Side chains at the interface of a nanobody and SgAbd-6

The target is endocuticle structural protein SgAbd-6 from Schistocerca gregaria, possibly one domain of it: QKPGEAVILEQSIDNDGLGQYTFGFKTSDGLIRQEQGVVKNQGTENEALEVRGTITWLGADGKDYSINFVADENGFQPQYTQ

The starting binder is a nanobody of 123 residues: QLQLQESGPGLVKPSETLSLTCTVSGGSISSGYAIWGWIRQPPGKGLEWIGDINHKGSTLYNPSLENRVTISVDTSKNQFSLKLSSVTAADTAVYYCARMSGGDSDDDPTFVRGQGTLVTVSS

Backbone model:
């Protein structure tokens, strides 16, 4: 056993076959990630994946922190929350 | 199959820059919708998210670190890296690189982490 090694407590992947995904994971050390992906303009030349999600972590001060994001063909676009 | 390996100095002096590289094998940074990133765990504490990067070099950082952190990617070497400037003893931690999201198949787990490398900040 290594000190500080995180264990995945929960992981899920759901793909509906209609251009939508969800997935997420949670670790024993407080890292949580949840995402939903949608394929926009499916079946066309403008087809693109858009992912929206939340990252939650335990800061060095022992408090929970989170950030929302959107990731698409243009890159990450953070949505800070406080 | 997918493997990530951290490399870099295990000892960094205060005020200097911590620099680590993650080498990815068994998969490609430039394929799929994968998101790559760095996390760390200070001794006796929880796992702190540092930041993410995609194959195009777009980054997302932990707001408490963003003024000191740079993550970059080199897809030709299948590597991505972390630089954390102006380190103090509080930055002593095990540092892990990871694929944070976006596996390419049903039998490919979403979160994949490297073995971790201890970086100690000490004068």
């Amino acid at each position: 056993q290594k000190p500080g090694e995180a264990v995945i407590l929960e992981q899920s992947i759901d793909n509906d076959g209609l251009g939508q995904y969800t997935f997420g994971f949670k670790t024993s050390d407080g890292l949580i990630r949840q995402e939903q992906g949608v394929v926009k303009n499916q079946g066309t030349e403008n087809e693109a994946l858009e992912v929206r999600g939340t990252i939650t972590w335990l800061g060095a001060d022992g408090k929970d922190y989170s950030i929302n994001f959107v990731a698409d063909e243009n890159g990450f676009q953070p949505q800070y929350t406080q | 199959q997918l493997q990530l390996q951290e490399s870099g100095p295990g000892l960094v002096k205060p005020s200097e820059t911590l620099s680590l590289t993650c080498t990815v094998s068994g998969g490609s940074i430039s394929s799929g919708y994968a998101i790559w990133g760095w996390i760390r765990q200070p001794p006796g504490k929880g796992l702190e998210w540092i930041g993410d990067i995609n194959h195009k070099g777009s980054t997302l950082y932990n707001p408490s670190l963003e003024n000191r952190v740079t993550i970059s990617v080199d897809t030709s070497k299948n590597q991505f890296s972390l630089k954390l400037s102006s380190v103090t003893a509080a930055d002593t931690a095990v540092y892990y690189c990871a694929r944070m999201s976006g596996g390419d198949s049903d039998d490919d787990p979403t979160f994949v982490r490297g073995q971790g490398t201890l970086v100690t900040v000490s004068s």

The site lies mostly on target strands, where aromatic and aliphatic residues accompany the charged R33 and E35. The nanobody meets it with its framework and all three binding loops, CDR1 to CDR3. Numbering runs sequentially along each chain and follows no antibody scheme. None of these binders has been made or assayed, so all structures and outcomes are computed. Each trial modifies, and is compared with, the best design so far, called the reference.

Trial 1. What does N54D/T110G do to the starting binder?

Prediction: The pair is predicted to improve binding, and the variant becomes the reference. In CDR2, residue 54 only grazes target G75 and F76 as either asparagine or aspartate. In CDR3, glycine gives up the packing of T110 against target F23 and lies loosely near Q11, I13 and F23. These contacts do not explain the gain.

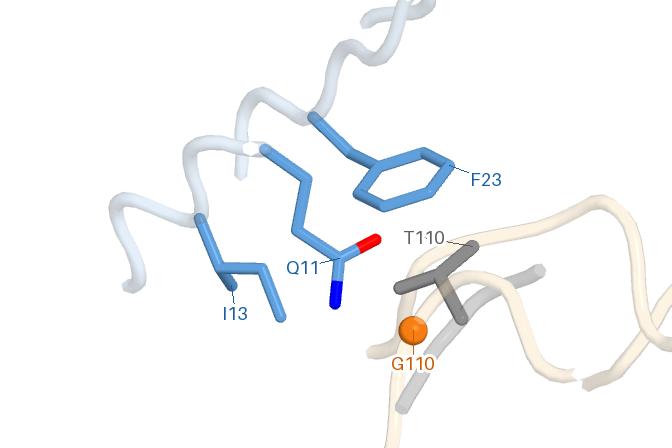
T110G near target Q11, I13 and F23, with the old side chain in gray, the new residue in orange and target residues in blue. Throughout, dashed lines are the polar contacts of just the one model drawn; some don't hold up in repeat predictions, and the text doesn't count them.

Trial 2. How does I35L/D54V compare with the reference?

Prediction: It is a poorer predicted binder. In the reference, I35 of CDR1 rests on target F76, which binder D54 also brushes. The variant cannot be placed reliably on the target. Altered branching beside F76 may spoil the fit, but either substitution could be responsible.

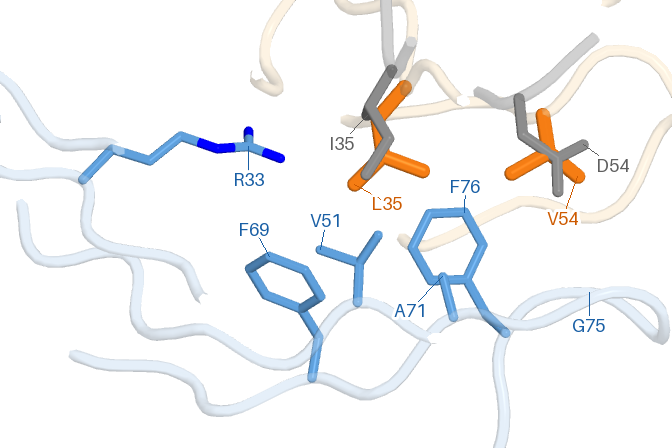
I35L/D54V with target residues including V51, F69, G75 and F76.

Trial 3. What follows from S101W/S105Y in CDR3?

Prediction: Predicted binding is greatly reduced. Both serines make only light contact, S101 with target F23 and E35, and S105 with target N15. Two large rings may need more room than the loop has, though there is no dependable model of the complex to confirm this.

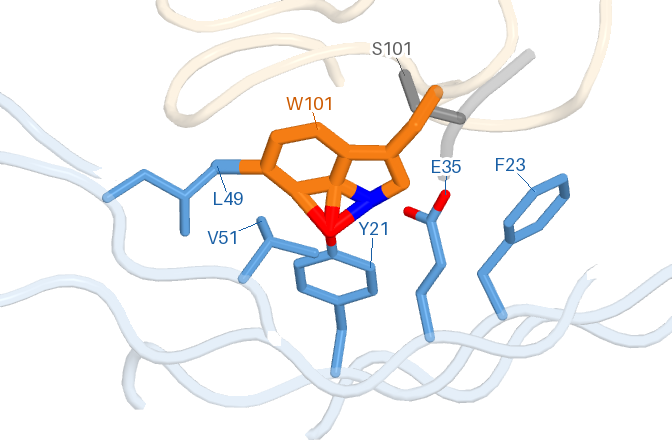
S101W among target Y21, F23, E35, L49 and V51.

Trial 4. How does the complex respond to Y33N/L60I?

Prediction: The pair is predicted to destabilize it severely. Binder Y33 in CDR1 lies against target L49, while L60 in CDR2 sits on target I67, F69, F76 and P78. Disturbing two hydrophobic contacts at once is a plausible cause, but the variant's position on the target is too uncertain to tell.

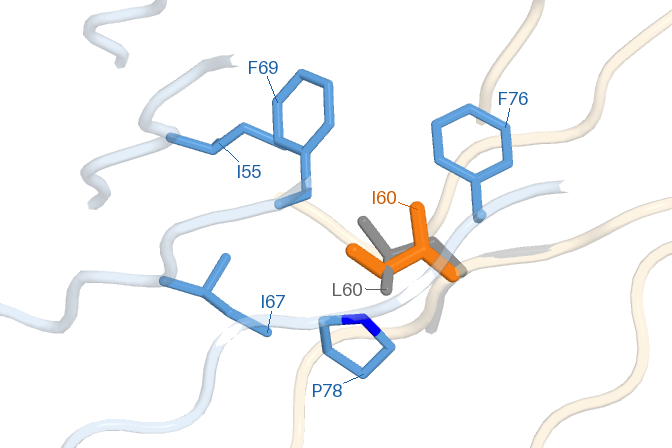
L60I beside target I55, I67, F69, F76 and P78.

Trial 5. What is the effect of S101G/G103L?

Prediction: These substitutions are expected to enhance affinity, and both are carried forward. CDR3 residue 103 trades a backbone hydrogen bond to target N15 for leucine packing against target Y21 and L49. Residue 101 stays in light contact, and binder P109 gains packing on target I13. Covering the hydrophobic Y21 and L49 probably helps, although its share cannot be separated from that of S101G.

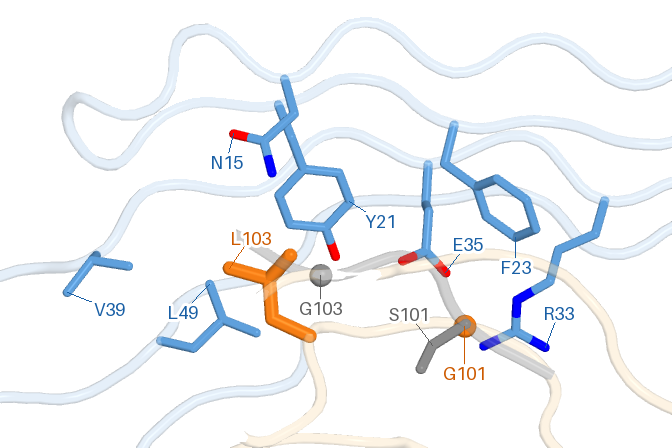
S101G/G103L with target residues including N15, Y21, F23, E35 and L49.

Trial 6. What happens with L103F alone?

Prediction: It is predicted to impair binding, so leucine stays. The ring keeps contact with target Y21 but meets N15 in place of L49. Binder K56 and F111 also lose hydrogen bonds to target E73 and Q11, respectively. Both side chains are hydrophobic, which suggests that leucine's shape is better suited to bridging Y21 and L49.

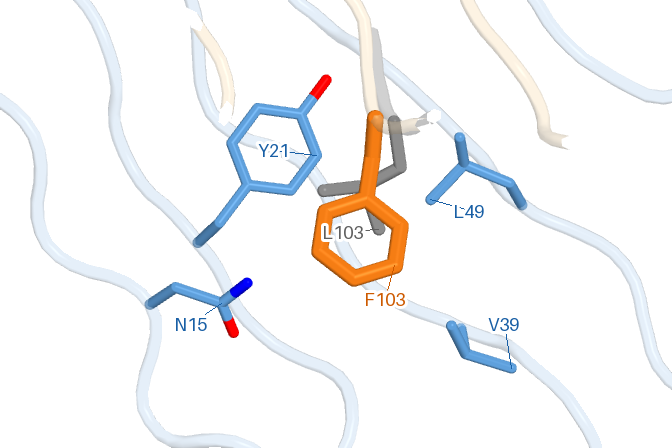
L103F near target N15, Y21, V39 and L49.

Trial 7. How does Y33G/M100L fare?

Prediction: Predicted binding is essentially unchanged, and the reference stands. Glycine gives up the hydrogen bonds of Y33 to target E47 and its packing on target A48 and L49. In CDR3, leucine preserves the packing and backbone hydrogen bond of M100 with target R33. Either the tyrosine contributes little or the leucine compensates.

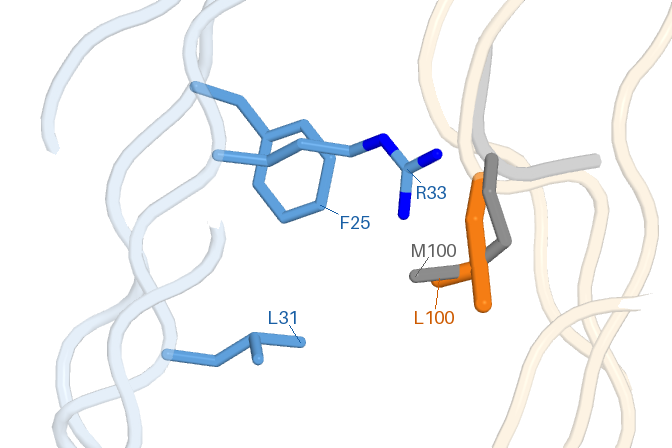
M100L beside target F25, L31 and R33.

Trial 8. What does M100L do on its own?

Prediction: The variant is neither a better nor a poorer predicted binder, and methionine is retained. Both residues engage target R33 in the same way, while some contacts shift elsewhere. Since leucine brings no evident gain, the contacts of binder Y33 removed in trial 7 appear dispensable.

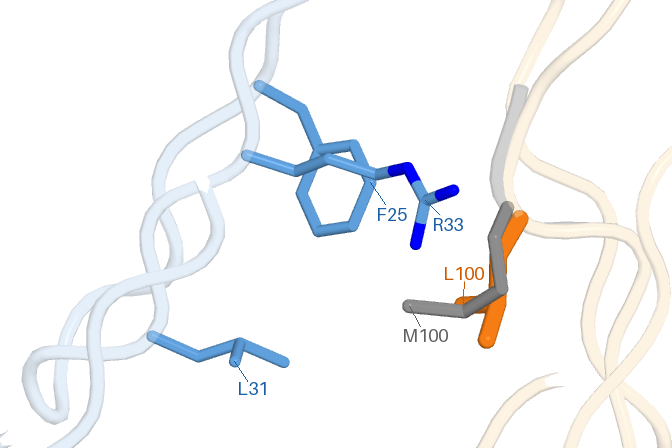
M100L as a single substitution, with target F25, L31 and R33.

Trial 9. What comes of D107Y/P109Y in CDR3?

Prediction: Expected affinity stays about level, so neither is kept. Y107 replaces a backbone hydrogen bond to target N15 with packing on target V39 and hydrogen bonds to Q42 and E47. Y109 keeps proline's contacts with target I13, Y21 and F23 and adds N15. The additions may be offset by the loss of proline's rigidity or of the hydrogen bond from binder F111 to target Q11.

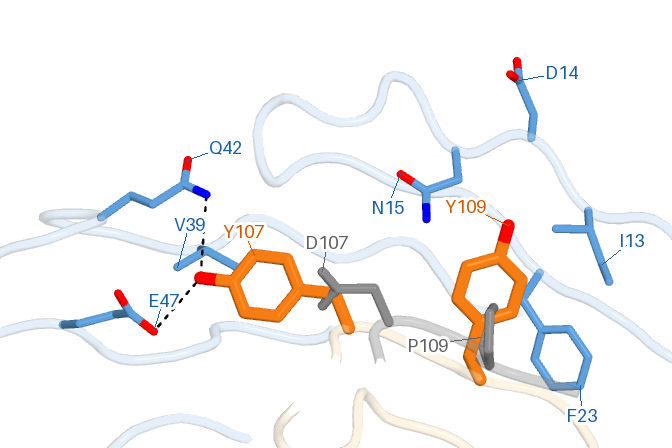
D107Y/P109Y with target residues including I13, N15, V39, Q42 and E47.

Trial 10. How does D52M/M100H affect the complex?

Prediction: It is predicted to destabilize the complex greatly. Both original residues engage target R33: D52 of CDR2 forms a salt bridge with it, and M100 packs against it. No reliable bound structure emerges for the variant. Leaving the arginine without its countercharge is a likely cost, but the polar histidine ring may also contribute.

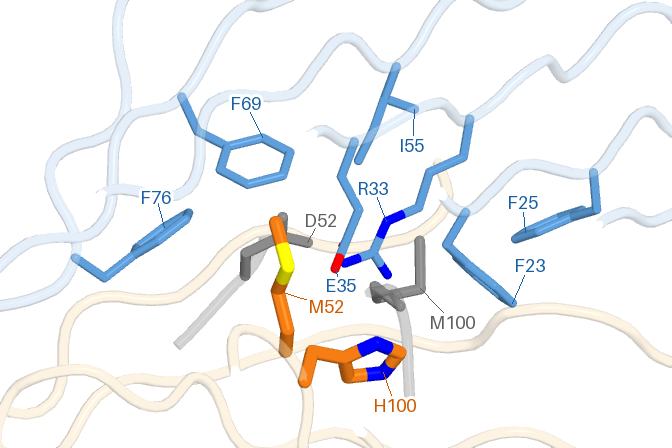
D52M/M100H with target residues including F25, R33, E35 and F76.

Trial 11. What results from L60I/G101Y?

Prediction: Predicted binding is reduced. Isoleucine keeps leucine's contacts with target I67, F69 and F76. Y101 gains packing on target Y21 and F23, but its neighbors M100 and G102 lose their backbone hydrogen bonds to target R33 and E35. This suggests that the ring displaces CDR3, without ruling out a cost from L60I.

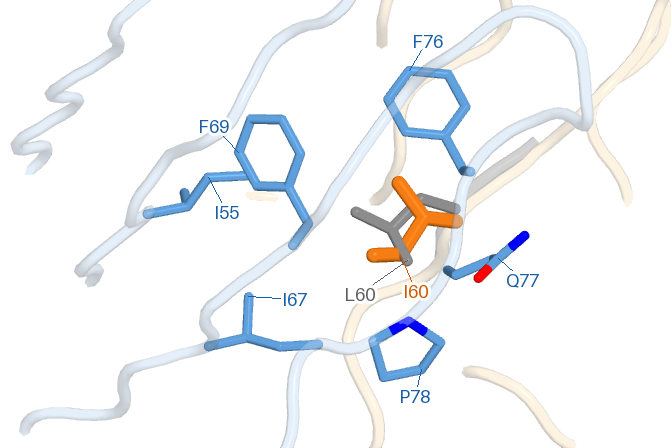
L60I with target residues including I67, F69, F76 and P78.

Trial 12. Where does Y33N/M100F stand against the reference?

Prediction: The pair is expected to reduce affinity. N33 retains only a glancing contact with target L49. F100 packs against target F25 as well as R33, yet the backbone hydrogen bonds from binder residues 100 and 102 disappear again. Because trial 7 tolerates losing the tyrosine, the ring at 100 is the likelier cause, though Y33N is not cleared.

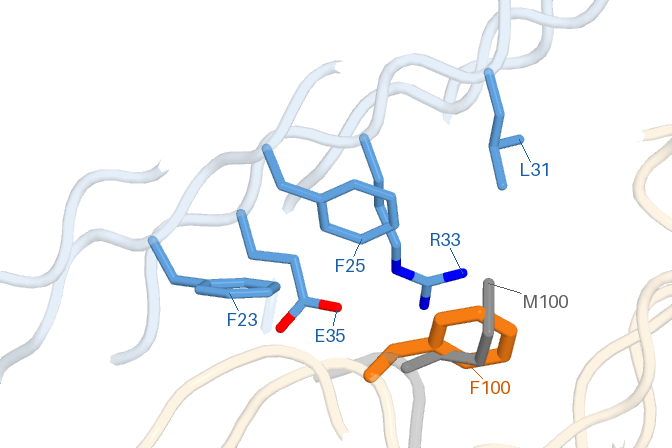
M100F among target F23, F25, L31, R33 and E35.

Trial 13. What does Y33G/A34L do in CDR1?

Prediction: It leaves predicted binding about the same and is not adopted. Residue 33 loses its contacts with target E47, A48 and L49, while residue 34 makes no lasting contact as alanine or leucine. Once more, the tyrosine seems to matter less than its contacts imply.

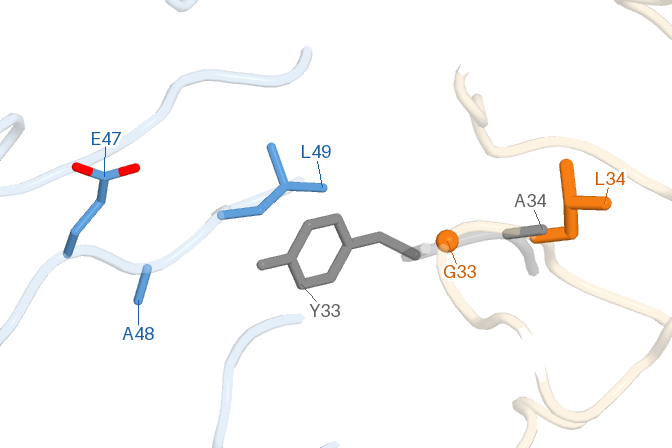
Y33G/A34L near target E47, A48 and L49.

Trial 14. What is the outcome of G102N/F111W?

Prediction: This is a far poorer predicted binder. In the reference CDR3, the G102 backbone bonds to target E35, and F111 nestles against target I8 and F25. The variant has no trustworthy placement. The loop may need glycine's backbone freedom, or tryptophan may be too large for its site, and this trial cannot distinguish the two.

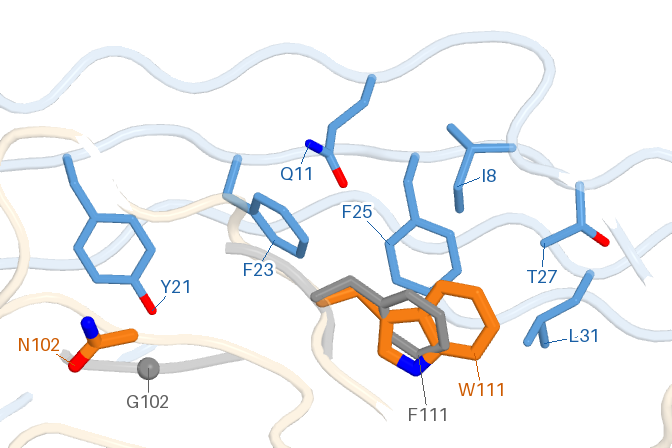
G102N/F111W with target residues including I8, Q11, F23 and F25.

Trial 15. How does the binder fare with Y33L/D54R?

Prediction: Little change in affinity is expected, and the reference remains. L33 keeps packing on target L49 but loses E47 and A48. R54 reaches target A71 and F76 and hydrogen-bonds to the target backbone at L49 and D72. Those gains may be balanced by losses, which include framework L47 packing on target A6 and T27.

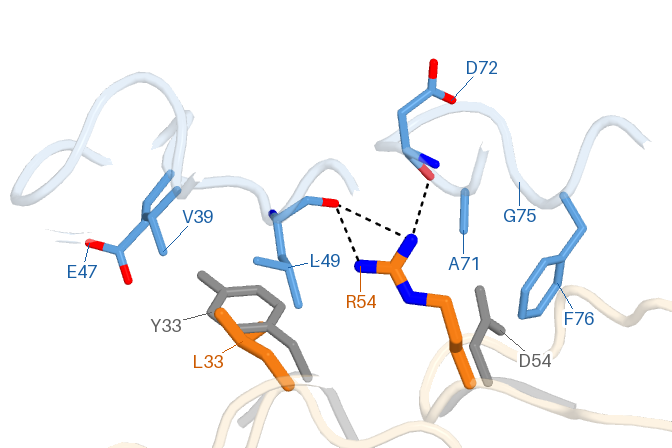
Y33L/D54R with target residues including E47, L49, A71, D72 and F76.

Trial 16. What is the effect of D54M alone?

Prediction: The variant is a better predicted binder and becomes the reference. Where aspartate only skims target G75 and F76, methionine packs against both and reaches A71. A flexible nonpolar chain appears to suit this patch, enough to outweigh the lost hydrogen bond from binder K56 to target E73 and salt bridge from binder R113 to target E5.

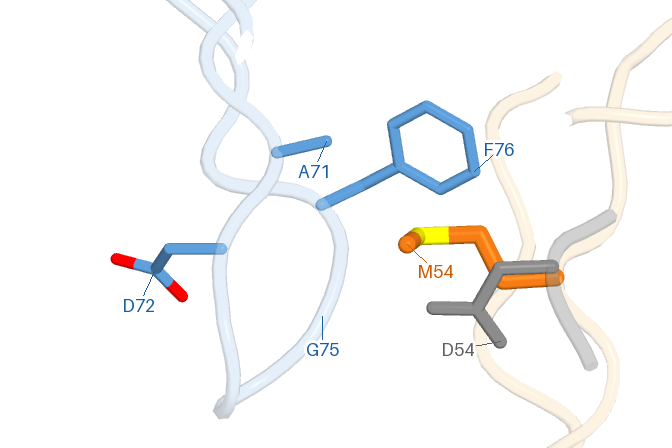
D54M beside target A71, D72, G75 and F76.

Trial 17. What follows from Y33I/G101F?

Prediction: The substitutions are predicted to impair binding. I33 still meets target A48 and L49 but lacks the hydrogen bond to E47. F101 gains packing on target Y21, F23 and L49, while binder M100 and G102 lose their backbone bonds to target R33 and E35. The resemblance to trial 11 suggests that a ring at 101 costs more than it adds.

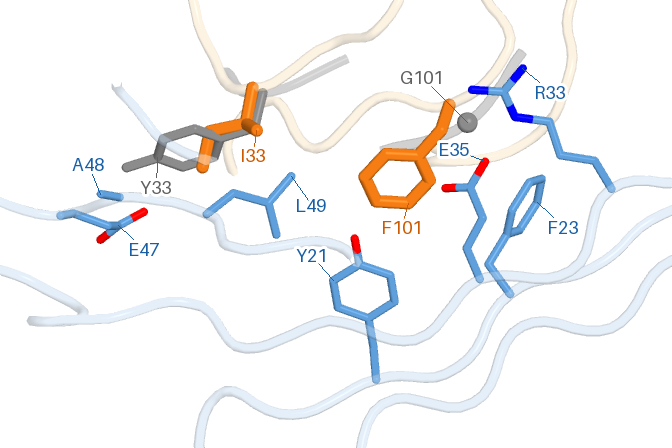
Y33I/G101F with target residues including Y21, F23, R33, E35 and L49.

Trial 18. How does M54L/G110W compare?

Prediction: Predicted binding is roughly unchanged, so the reference is kept. L54 holds on to target G75 and F76 but falls short of A71. Despite its size, W110 only brushes target Q11, I13 and F23, which suggests that this position has room to spare.

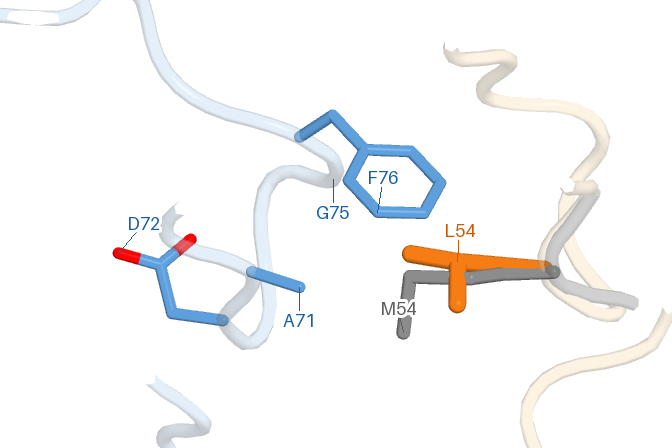
M54L beside target A71, D72, G75 and F76.

The best design overall comes from trial 16 and carries N54M/S101G/G103L/T110G relative to the start. It is a far better predicted binder than the starting nanobody, with moderate confidence in its modelled interface.

Its sequence is: QLQLQESGPGLVKPSETLSLTCTVSGGSISSGYAIWGWIRQPPGKGLEWIGDIMHKGSTLYNPSLENRVTISVDTSKNQFSLKLSSVTAADTAVYYCARMGGLDSDDDPGFVRGQGTLVTVSS

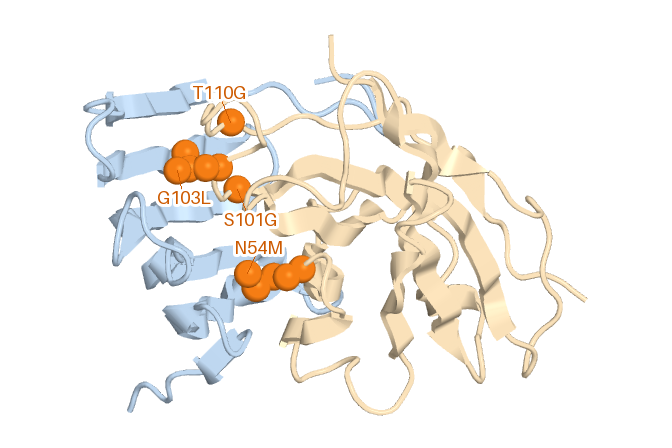
The whole final complex, with the target in pale blue, the binder in pale orange and side chains that differ from the start as orange spheres.

Against this target, the predictions favor flexible or branched nonpolar side chains at two binder positions: methionine at 54, against target A71, G75 and F76, and leucine at 103, bridging target Y21 and L49. Single substitutions support methionine over aspartate and leucine over phenylalanine. The predictions also favor a CDR3 backbone that stays bonded to target R33 and E35, with methionine or leucine at 100 and glycine at 101 and 102. Every variant with a ring at 100 or 101 is a poorer predicted binder, though each carries a second substitution.

Paired substitutions likewise argue for keeping the acidic D52 opposite target R33, the aliphatic I35 and L60 around target F76, and F111 against target I8 and F25. Framework L47 and W49 cover hydrophobic surface around target L31 and W57, but are never varied. Binder positions 33, 34, 107, 109 and 110 appear more forgiving. Extra contacts alone do not ensure better predicted binding, and the main thing to avoid is bulk that gains packing at the expense of the CDR3 backbone hydrogen bonds to target R33 and E35.